Mutating a minibinder against sigma-24

A lone histidine supplied the only aromatic side chain at this site on RNA polymerase subunit sigma-24 from Actinomycetes. It sat on a helix, in a surface rich in leucine and valine and dotted with charges. All structures and binding effects described here were inferred by computation, not observed in experiments.

Target sequence: MGRYWEPLLETVVRERYPALLARATLLVRDRHAAEDLVQDAVVSAFAGRARFTSADHAEAYVRRAIVSRFIDGSRRRGRESAALARVAAEPVPDGADPADRGLAFELECALAALAPRERACVVLRHLDDLSVRETAEVLGLSEGAVKRYVSDGVRTLSAHLDVSVPSDDATTVLLTVNEVPRDA

Starting binder, 65 residues: MSRPEIAFKIRARVLLSGVSDKEERREILDRLAERFIRFYARNGEEEAIETVRRLYERYRERIER

Computed backbone of the complex, before any changes:
Amino acid sequence: MGRYWEPLLETVVRERYPALLARATLLVRDRHAAEDLVQDAVVSAFAGRARFTSADHAEAYVRRAIVSRFIDGSRRRGRESAALARVAAEPVPDGADPADRGLAFELECALAALAPRERACVVLRHLDDLSVRETAEVLGLSEGAVKRYVSDGVRTLSAHLDVSVPSDDATTVLLTVNEVPRDA
Amino acid sequence: MSRPEIAFKIRARVLLSGVSDKEERREILDRLAERFIRFYARNGEEEAIETVRRLYERYRERIER
């Protein structure tokens, strides 16, 4: 008990941080806000009364804490600046060339179009594979509310992530080409 | 879980949500995988390509069941 925290904390910070950061970025698009969210969730998890039996246990706990803290922060920010909350939901331009941004960034931007509860529900349901019941427990919502938030969130995401481009058979060719060894 | 894995997984699950026709699900998944693989191939990210390929095969098998 007790002193075993230090090795687990070290593992989470050194080995699991990139995954935790990637998750936080789904919720808040600003990179620094995402880093702060992860740091706060990690500190809270290890400073609290929760005890972890493994790095996987600790990481899973922190993943859920990130979502819970995101929701709490959104409520606080919303009460503070209701009008600014709408503006803050806009995609944050970085300095990068849009052509170089990448597919993960596109997902992050699409998720930013969702209301905070919709975004949280979609992440827990479709990334963490939590059931409707488990998601409701984490967020303190009814199962009906979770179903509604997920349905609305998925509808919005589908509109932003539409892949209705005419099909071509490059998918099969690209998969085959990528199996051919390249010169090392 | 890596960023390529997260991005592909959520996109696949969202875009396939509410789509029951197997042929349509297959076409959506194929186009999604093509887009991801083309992007990562252009950038020389071979680990990301392998990740997408593994997820694609897994989801494709689930569609066929």
């Amino acid at each position: 008990m007790g002193r075993y925290w230090e090795p687990l904390l070290e593992t989470v910070v050194r080995e699991r941080y990139p995954a935790l950061l990637a998750r936080a970025t789904l919720l808040v698009r600003d990179r620094h806000a995402a880093e702060d969210l992860v740091q706060d969730a990690v500190v809270s998890a290890f400073a609290g009364r929760a005890r972890f039996t493994s790095a996987d246990h600790a990481e899973a706990y922190v993943r859920r804490a990130i979502v819970s803290r995101f929701i709490d922060g959104s409520r606080r920010r919303g009460r503070e600046s209701a009008a600014l909350a709408r503006v803050a939901a806009e995609p944050v331009p970085d300095g990068a060339d849009p052509a170089d941004r990448g597919l993960a960034f596109e997902l992050e931007c699409a998720l930013a179009a969702l209301a905070p509860r919709e975004r949280a529900c979609v992440v827990l349901r479709h990334l963490d594979d939590l059931s409707v019941r488990e998601t409701a427990e984490v967020l303190g919502l009814s199962e009906g509310a979770v179903k509604r938030y997920v349905s609305d969130g998925v509808r919005t995401l589908s509109a932003h992530l539409d892949v209705s481009v005419p099909s071509d058979d490059a998918t099969t060719v690209l998969l085959t080409v990528n199996e051919v060894p390249r010169d090392a | 879980m890596s960023r390529p894995e997260i991005a592909f997984k959520i996109r696949a699950r969202v875009l396939l949500s509410g789509v029951s026709d197997k042929e349509e699900r297959r076409e959506i998944l194929d186009r999604l995988a093509e887009r991801f693989i083309r992007f990562y191939a252009r950038n020389g990210e071979e680990e990301a390509i392998e990740t997408v390929r593994r997820l694609y095969e897994r989801y494709r098998e689930r569609i066929e069941r």

On the binder's first helix, Arg13 lay against that histidine, the target's His126, while Ile6, Lys9 and Ile10 gathered around target Leu127. The second helix covered target Leu103 and reached Ala170 and Leu174. Each design was made from the best one so far, called the template. Throughout, mutated residues belong to the binder and the residues they touch to the target.

The first design put glutamate in place of Arg31, which grazed Val163 and Val165 from the second helix, and phenylalanine in place of Tyr56, a third-helix residue without steady target contact. The predicted effect was strongly unfavorable for binding. No reliable pose emerged, so contacts could not explain the loss.

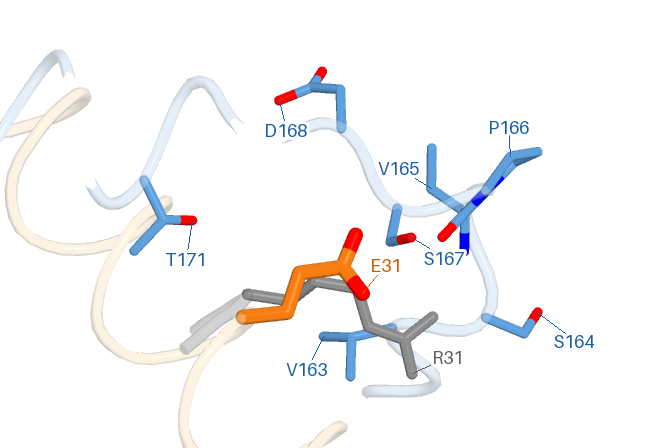
Glutamate in place of Arg31, laid onto the template's pose near target Val163, Val165 and Asp168, with the old side chain gray, the new one orange and target residues blue. Throughout, dashed lines are the polar contacts of just the one model drawn; some don't hold up in repeat predictions, and the text doesn't count them.

Next came valine in place of Leu15, which rested on Val163 from the first helix, and lysine in place of Arg31. Relative to the template, the pair was predicted to be detrimental to binding. The pose was again uncertain. Valine is shorter than leucine and less suited to a helix, which may have mattered.

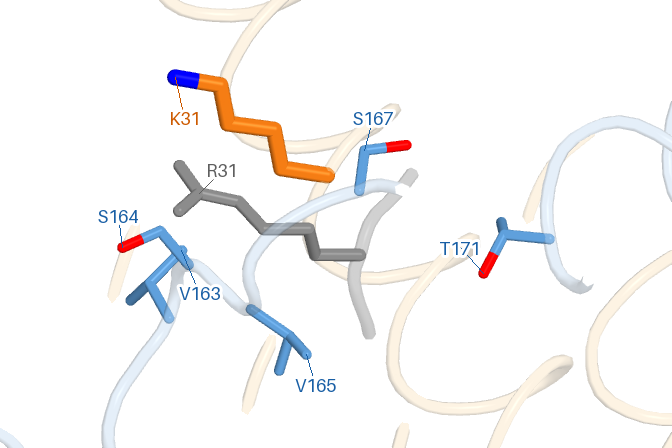
Lysine in place of Arg31, near target Val163 and Val165.

The third design had histidine in place of Arg11 and asparagine in place of Arg13. These first-helix arginines had formed salt bridges with Glu106 and Asp129 and touched Leu161 and His126, respectively. The mutations rendered the binder more potent in the prediction, and this became the template. His11 lay against Leu107 and Leu161, while Asn13 stayed on His126 and hydrogen bonded to its backbone. That fit apparently outweighed losing both salt bridges and the contact of binder Glu34 with Leu174, perhaps because exposed charge pairs gain little in water.

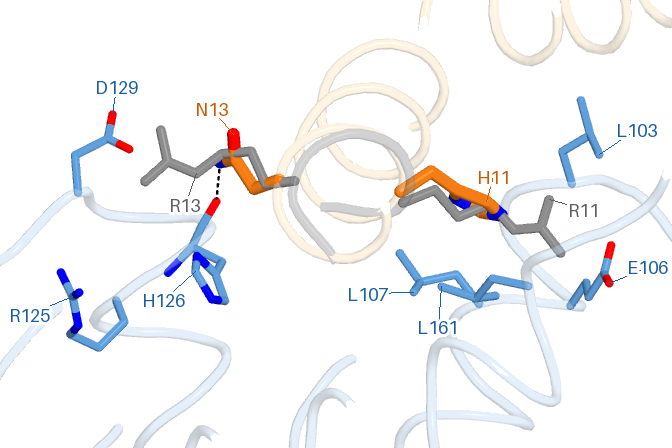
Histidine in place of Arg11 and asparagine in place of Arg13, with target Glu106, Leu107, His126, Asp129 and Leu161.

The fourth design put tyrosine in place of Arg3, leucine in place of Ile10 and tyrosine in place of Phe36. Arg3, early in the first helix, had touched Ala104 and paired with Glu108; Ile10 had met Leu107 and Leu127; and Phe36 had covered Leu103 from the second helix. The computed effect was favorable for binding, and all three were kept. Tyr3 hydrogen bonded to Glu108 and touched Ala22, Leu26 and Ala104. Leu10 added Leu111 and His126 to the old contacts, and Tyr36 stayed on Leu103. Fuller nonpolar packing was a plausible reason, though no single mutation could be credited.

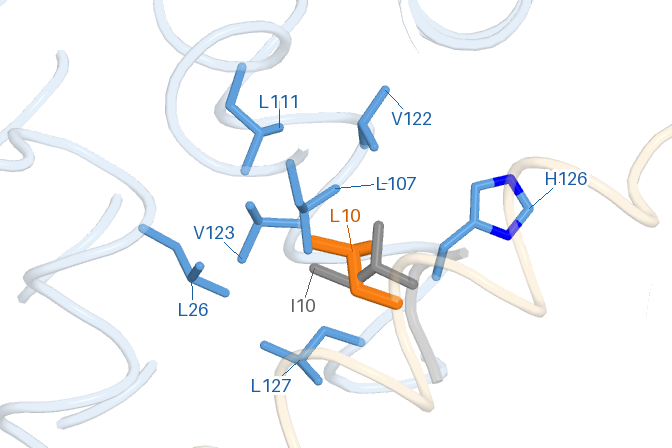
Leucine in place of Ile10, among target Leu107, Leu111, His126 and Leu127.

Then the first helix received glutamine in place of Ile6, which had leaned on Leu26 and Leu127, and arginine in place of Gly18, which had no lasting contact. The pair was predicted to be beneficial for binding relative to the template and was carried forward. Gln6 hydrogen bonded to the backbones of Ala19 and Arg23 and to the Arg23 side chain, while touching Ala22 and Leu127. Arg18 reached Val154. Glutamine's amide can both donate and accept hydrogen bonds, which probably suited these polar groups.

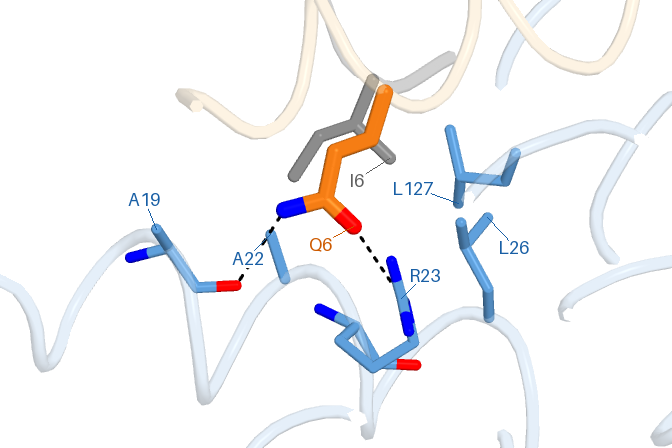
Glutamine in place of Ile6, with target Ala19, Ala22, Arg23 and Leu127.

The sixth design put asparagine in place of Arg18, on Val154, and methionine in place of Asp30, which touched Leu174 from the second helix. These left the modelled binder neither more nor less potent, and the template stood. Asn18 only brushed Val154, and Met30 found no steady partner, suggesting that neither original contact contributed much.

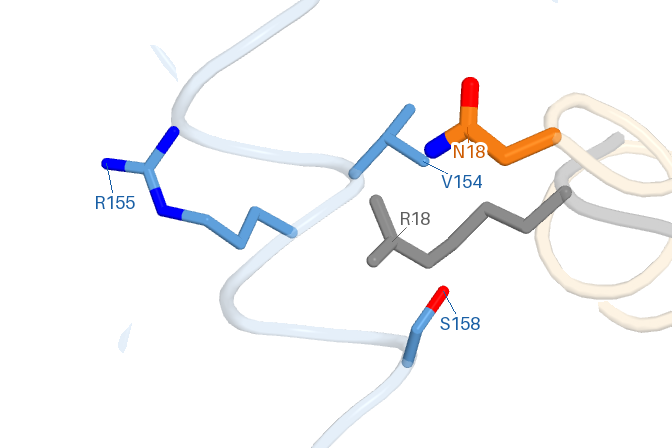
Asparagine in place of Arg18, near target Val154, Arg155 and Ser158.

The seventh had lysine in place of Arg31, then resting on Val163, and glycine in place of Arg35. From the second helix, Arg35 had touched Leu103 and Val165, paired with Glu106 and hydrogen bonded to the Asp162 backbone. The predicted effect was favorable for binding, making this the template. Lys31 stayed on Val163, Gly35 scarcely reached Leu103, and the backbone of binder Met1 gained a hydrogen bond to Glu59. With so much lost, the contacts did not readily explain the improvement. Lysine's acceptability here cast suspicion on Val15 in the second design, although the templates differed.

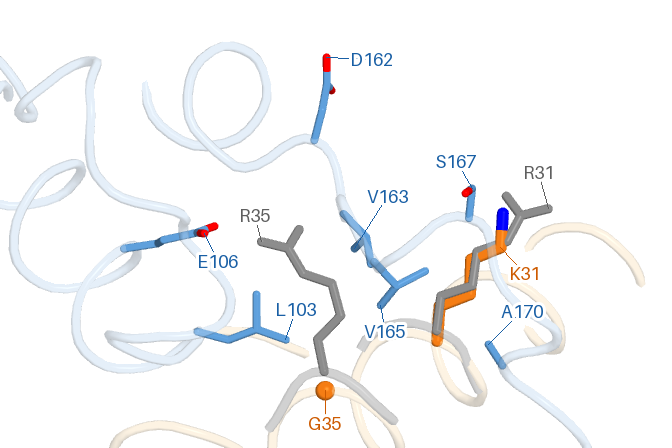
Lysine in place of Arg31 and glycine in place of Arg35, with target Leu103, Glu106, Asp162 and Val163.

Also on the second helix came arginine in place of Glu34, which lay against Ala170 and Leu174, and tryptophan in place of Tyr40, which skimmed Ala104. The pair was predicted to be neutral for binding relative to the template and was not kept. Neither new side chain held a contact, so the old ones were probably dispensable.

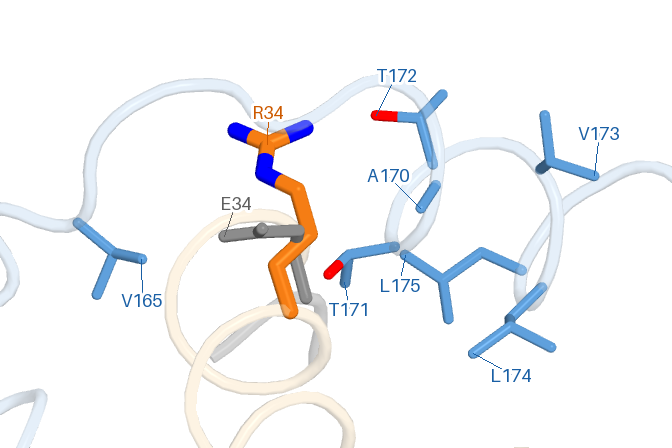
Arginine in place of Glu34, near target Ala170 and Leu174.

The ninth design put serine in place of Leu15, now against Leu161, and alanine in place of Gly35, at the edge of Leu103. These rendered the binder far less potent in the prediction. Ala35 settled on Leu103, but Ser15 made no steady contact, and binder Met1 and Lys31 lost their partners. A small polar residue probably could not replace leucine on this greasy patch. That agreed with the valine result, though neither design isolated position 15.

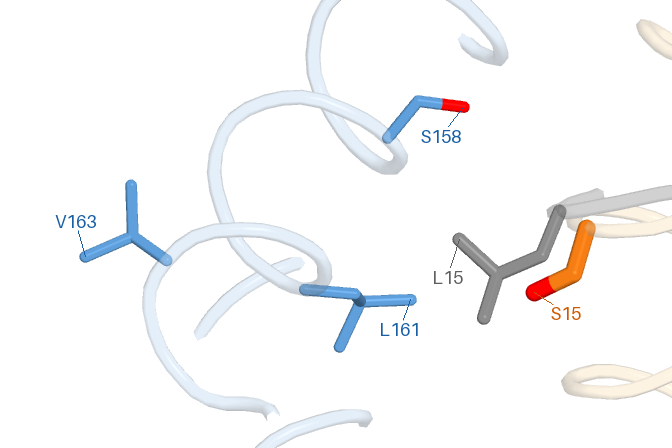
Serine in place of Leu15, with target Ser158, Leu161 and Val163.

The tenth carried glutamate in place of Arg18, on Val154, and tyrosine in place of Phe39, which lay on the loop residues Arg101 and Gly102 from the second helix. The computed effect was neutral for binding, so the template stayed. Glu18 still touched Val154 and Tyr39 added Asp100, while binder Met1 and Leu15 lost contacts. Charge at position 18 seemed to matter little.

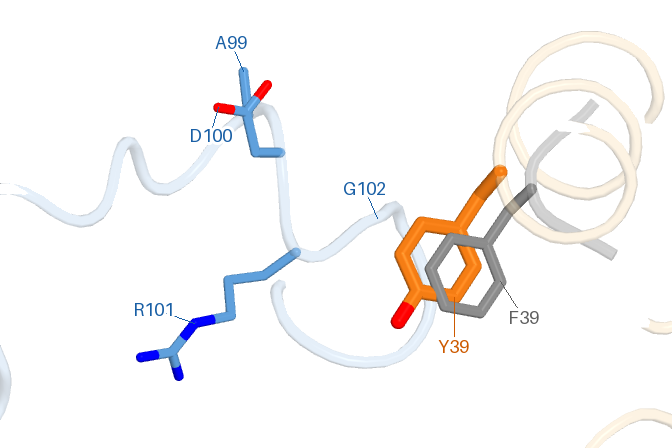
Tyrosine in place of Phe39, beside target Asp100, Arg101 and Gly102.

Next, the second helix took proline in place of Asp30, asparagine in place of Ile37 and phenylalanine in place of Tyr40. Ile37 had nestled against Leu174 and Val177, whereas Asp30 and Tyr40 only grazed Leu174 and Ala104, respectively. The set was expected to be highly detrimental to binding relative to the template. No trustworthy pose was found. Proline may have disrupted the helix, asparagine may have spoiled a hydrophobic contact, or both.

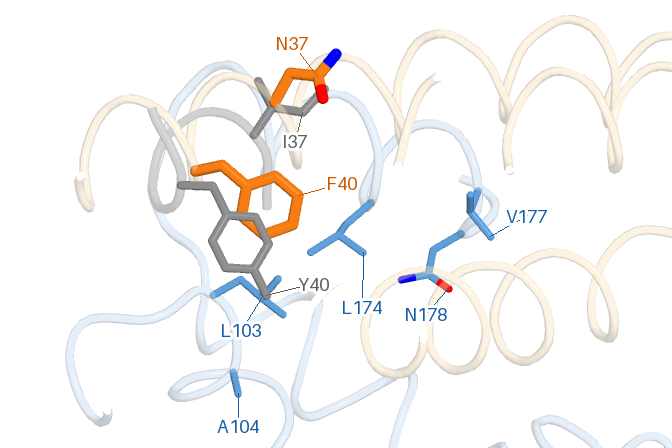
Asparagine in place of Ile37 and phenylalanine in place of Tyr40, with target Ala104, Leu174 and Val177.

The twelfth design put arginine in place of Tyr3, isoleucine in place of Gln6 and glutamine in place of His11. Tyr3 had hydrogen bonded to Glu108 and Gln6 to Ala19 and Arg23, while His11 had touched Leu103, Leu107 and Leu161. The mutations made the modelled binder much less potent. In a shifted pose, Arg3 paired with Glu108 without tyrosine's packing, Ile6 met Ala22, Leu26 and Leu127 without hydrogen bonds, and Gln11 kept only Leu161. Losing ring packing and hydrogen bonds together was the likely cost.

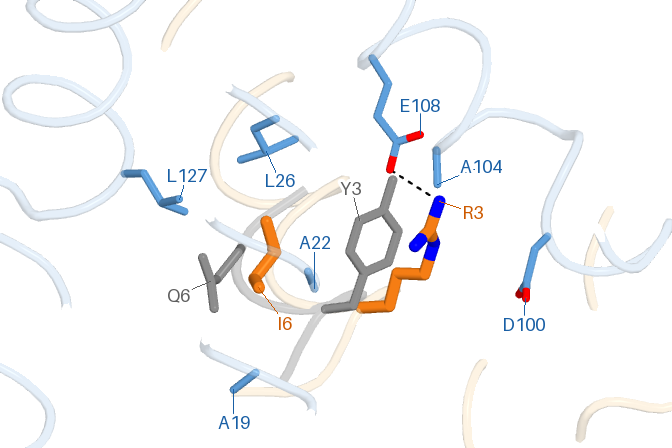
Isoleucine in place of Gln6 and arginine in place of Tyr3, with target Ala19, Ala22, Glu108 and Leu127.

Another design paired tyrosine in place of Phe39, on Arg101 and Gly102, with valine in place of Ile49, a third-helix residue lacking steady target contact. The predicted effect was neutral for binding, and neither was adopted. The pose moved and binder Met1 lost its hydrogen bond, but Tyr39 held the same loop residues. Either ring apparently served there.

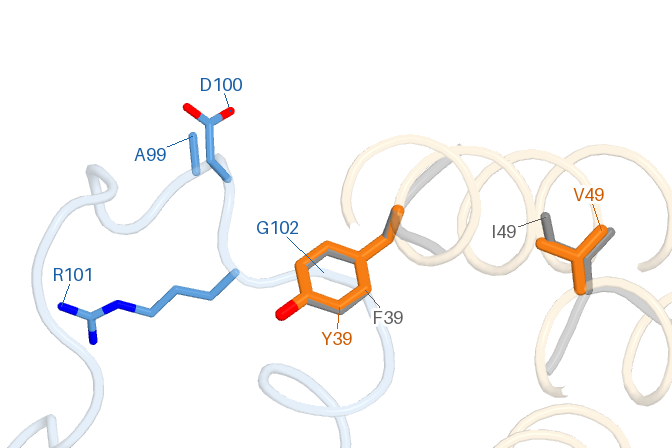
Tyrosine in place of Phe39 and valine in place of Ile49, with target Ala99 through Gly102.

The fourteenth had phenylalanine in place of Gln6, the partner of Ala19, Arg23 and Leu127, and arginine in place of Leu10, which sat among Leu107, Leu111, His126 and Leu127. Against the template, these were predicted to be severely detrimental to binding. The binder adopted a different pose, with Phe6 on the target's Met1 and Trp5, and Arg10 on Trp5 and paired with Glu6. The leucine-lined patch probably could not accommodate a charge, though losing glutamine's hydrogen bonds may also have hurt.

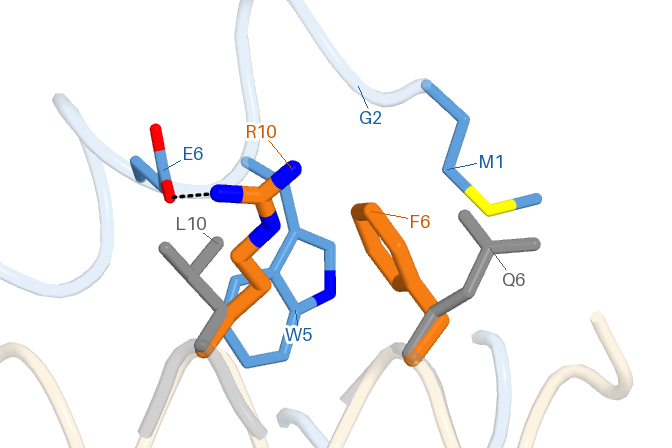
Arginine in place of Leu10 and phenylalanine in place of Gln6, with the old binder laid onto the new pose near target Met1, Trp5 and Glu6.

The fifteenth put phenylalanine in place of Tyr3, which touched Ala22 and Ala104 and bonded to Glu108, and lysine in place of Leu10, in its leucine-lined patch. These rendered the binder far less potent in the prediction. The pose again differed, with Phe3 on target Trp5 and Arg49, and Lys10 on target Glu6. A positive charge at position 10 was the shared suspect, although the missing tyrosine hydroxyl could have contributed.

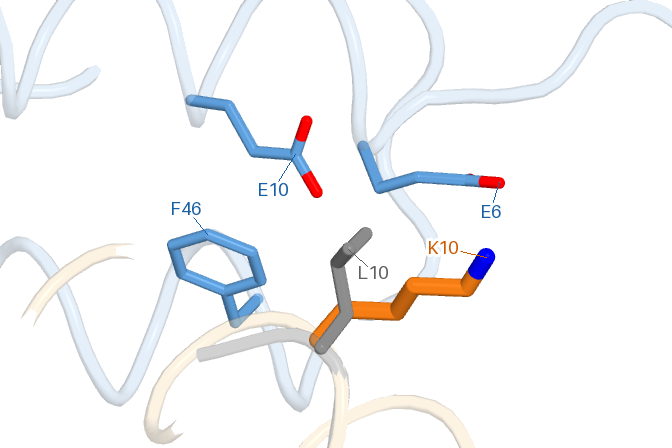
Lysine in place of Leu10, with the old binder laid onto the new pose near target Glu6, Glu10 and Phe46.

The seventh design was the best overall, with a confidently modelled interface and far better predicted binding than the start. It carried the new residues Tyr3, Gln6, Leu10, His11, Asn13, Arg18, Lys31, Gly35 and Tyr36.

Final sequence: MSYPEQAFKLHANVLLSRVSDKEERREILDKLAEGYIRFYARNGEEEAIETVRRLYERYRERIER

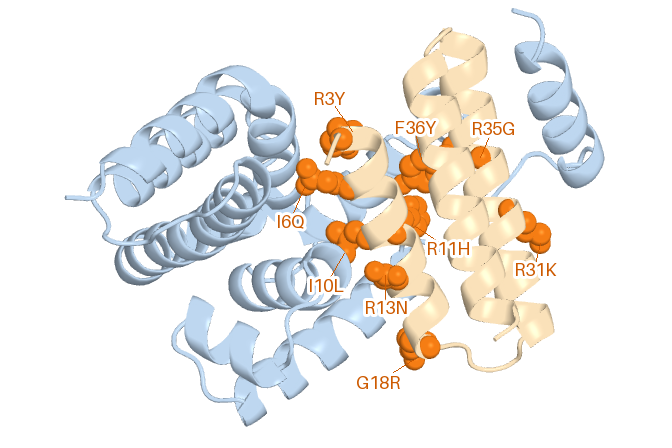
The whole final complex, with the target pale blue, the binder pale orange and side chains that differ from the start as orange spheres.

Since mutations always came in groups, preferences at single positions remained inferences. On the binder's first helix, the predictions favored leucine at 10 against target Leu107, Leu111, His126 and Leu127, with histidine at 11 and leucine at 15 covering Leu161. Around that core they favored side chains that both pack and hydrogen bond: tyrosine at 3 for Glu108, glutamine at 6 for Ala19 and Arg23, and asparagine at 13 for His126. On the second helix, the preferred arrangement had aromatic rings at 36 and 39 over target Arg101 through Ala104, isoleucine at 37 against Leu174 and Val177, and lysine at 31 together with glycine at 35. Binder Lys9, Arg38 and Arg42 formed salt bridges with target Asp129, Asp168 and Asp100, respectively, but were never varied.

Binder positions 18, 34 and 40 appeared tolerant of change. The predictions disfavored designs with a positive charge at 10, a smaller residue at 15, or the joint loss of Tyr3, Gln6 and His11, as well as those combining Pro30 with Asn37, or Glu31 with Phe56.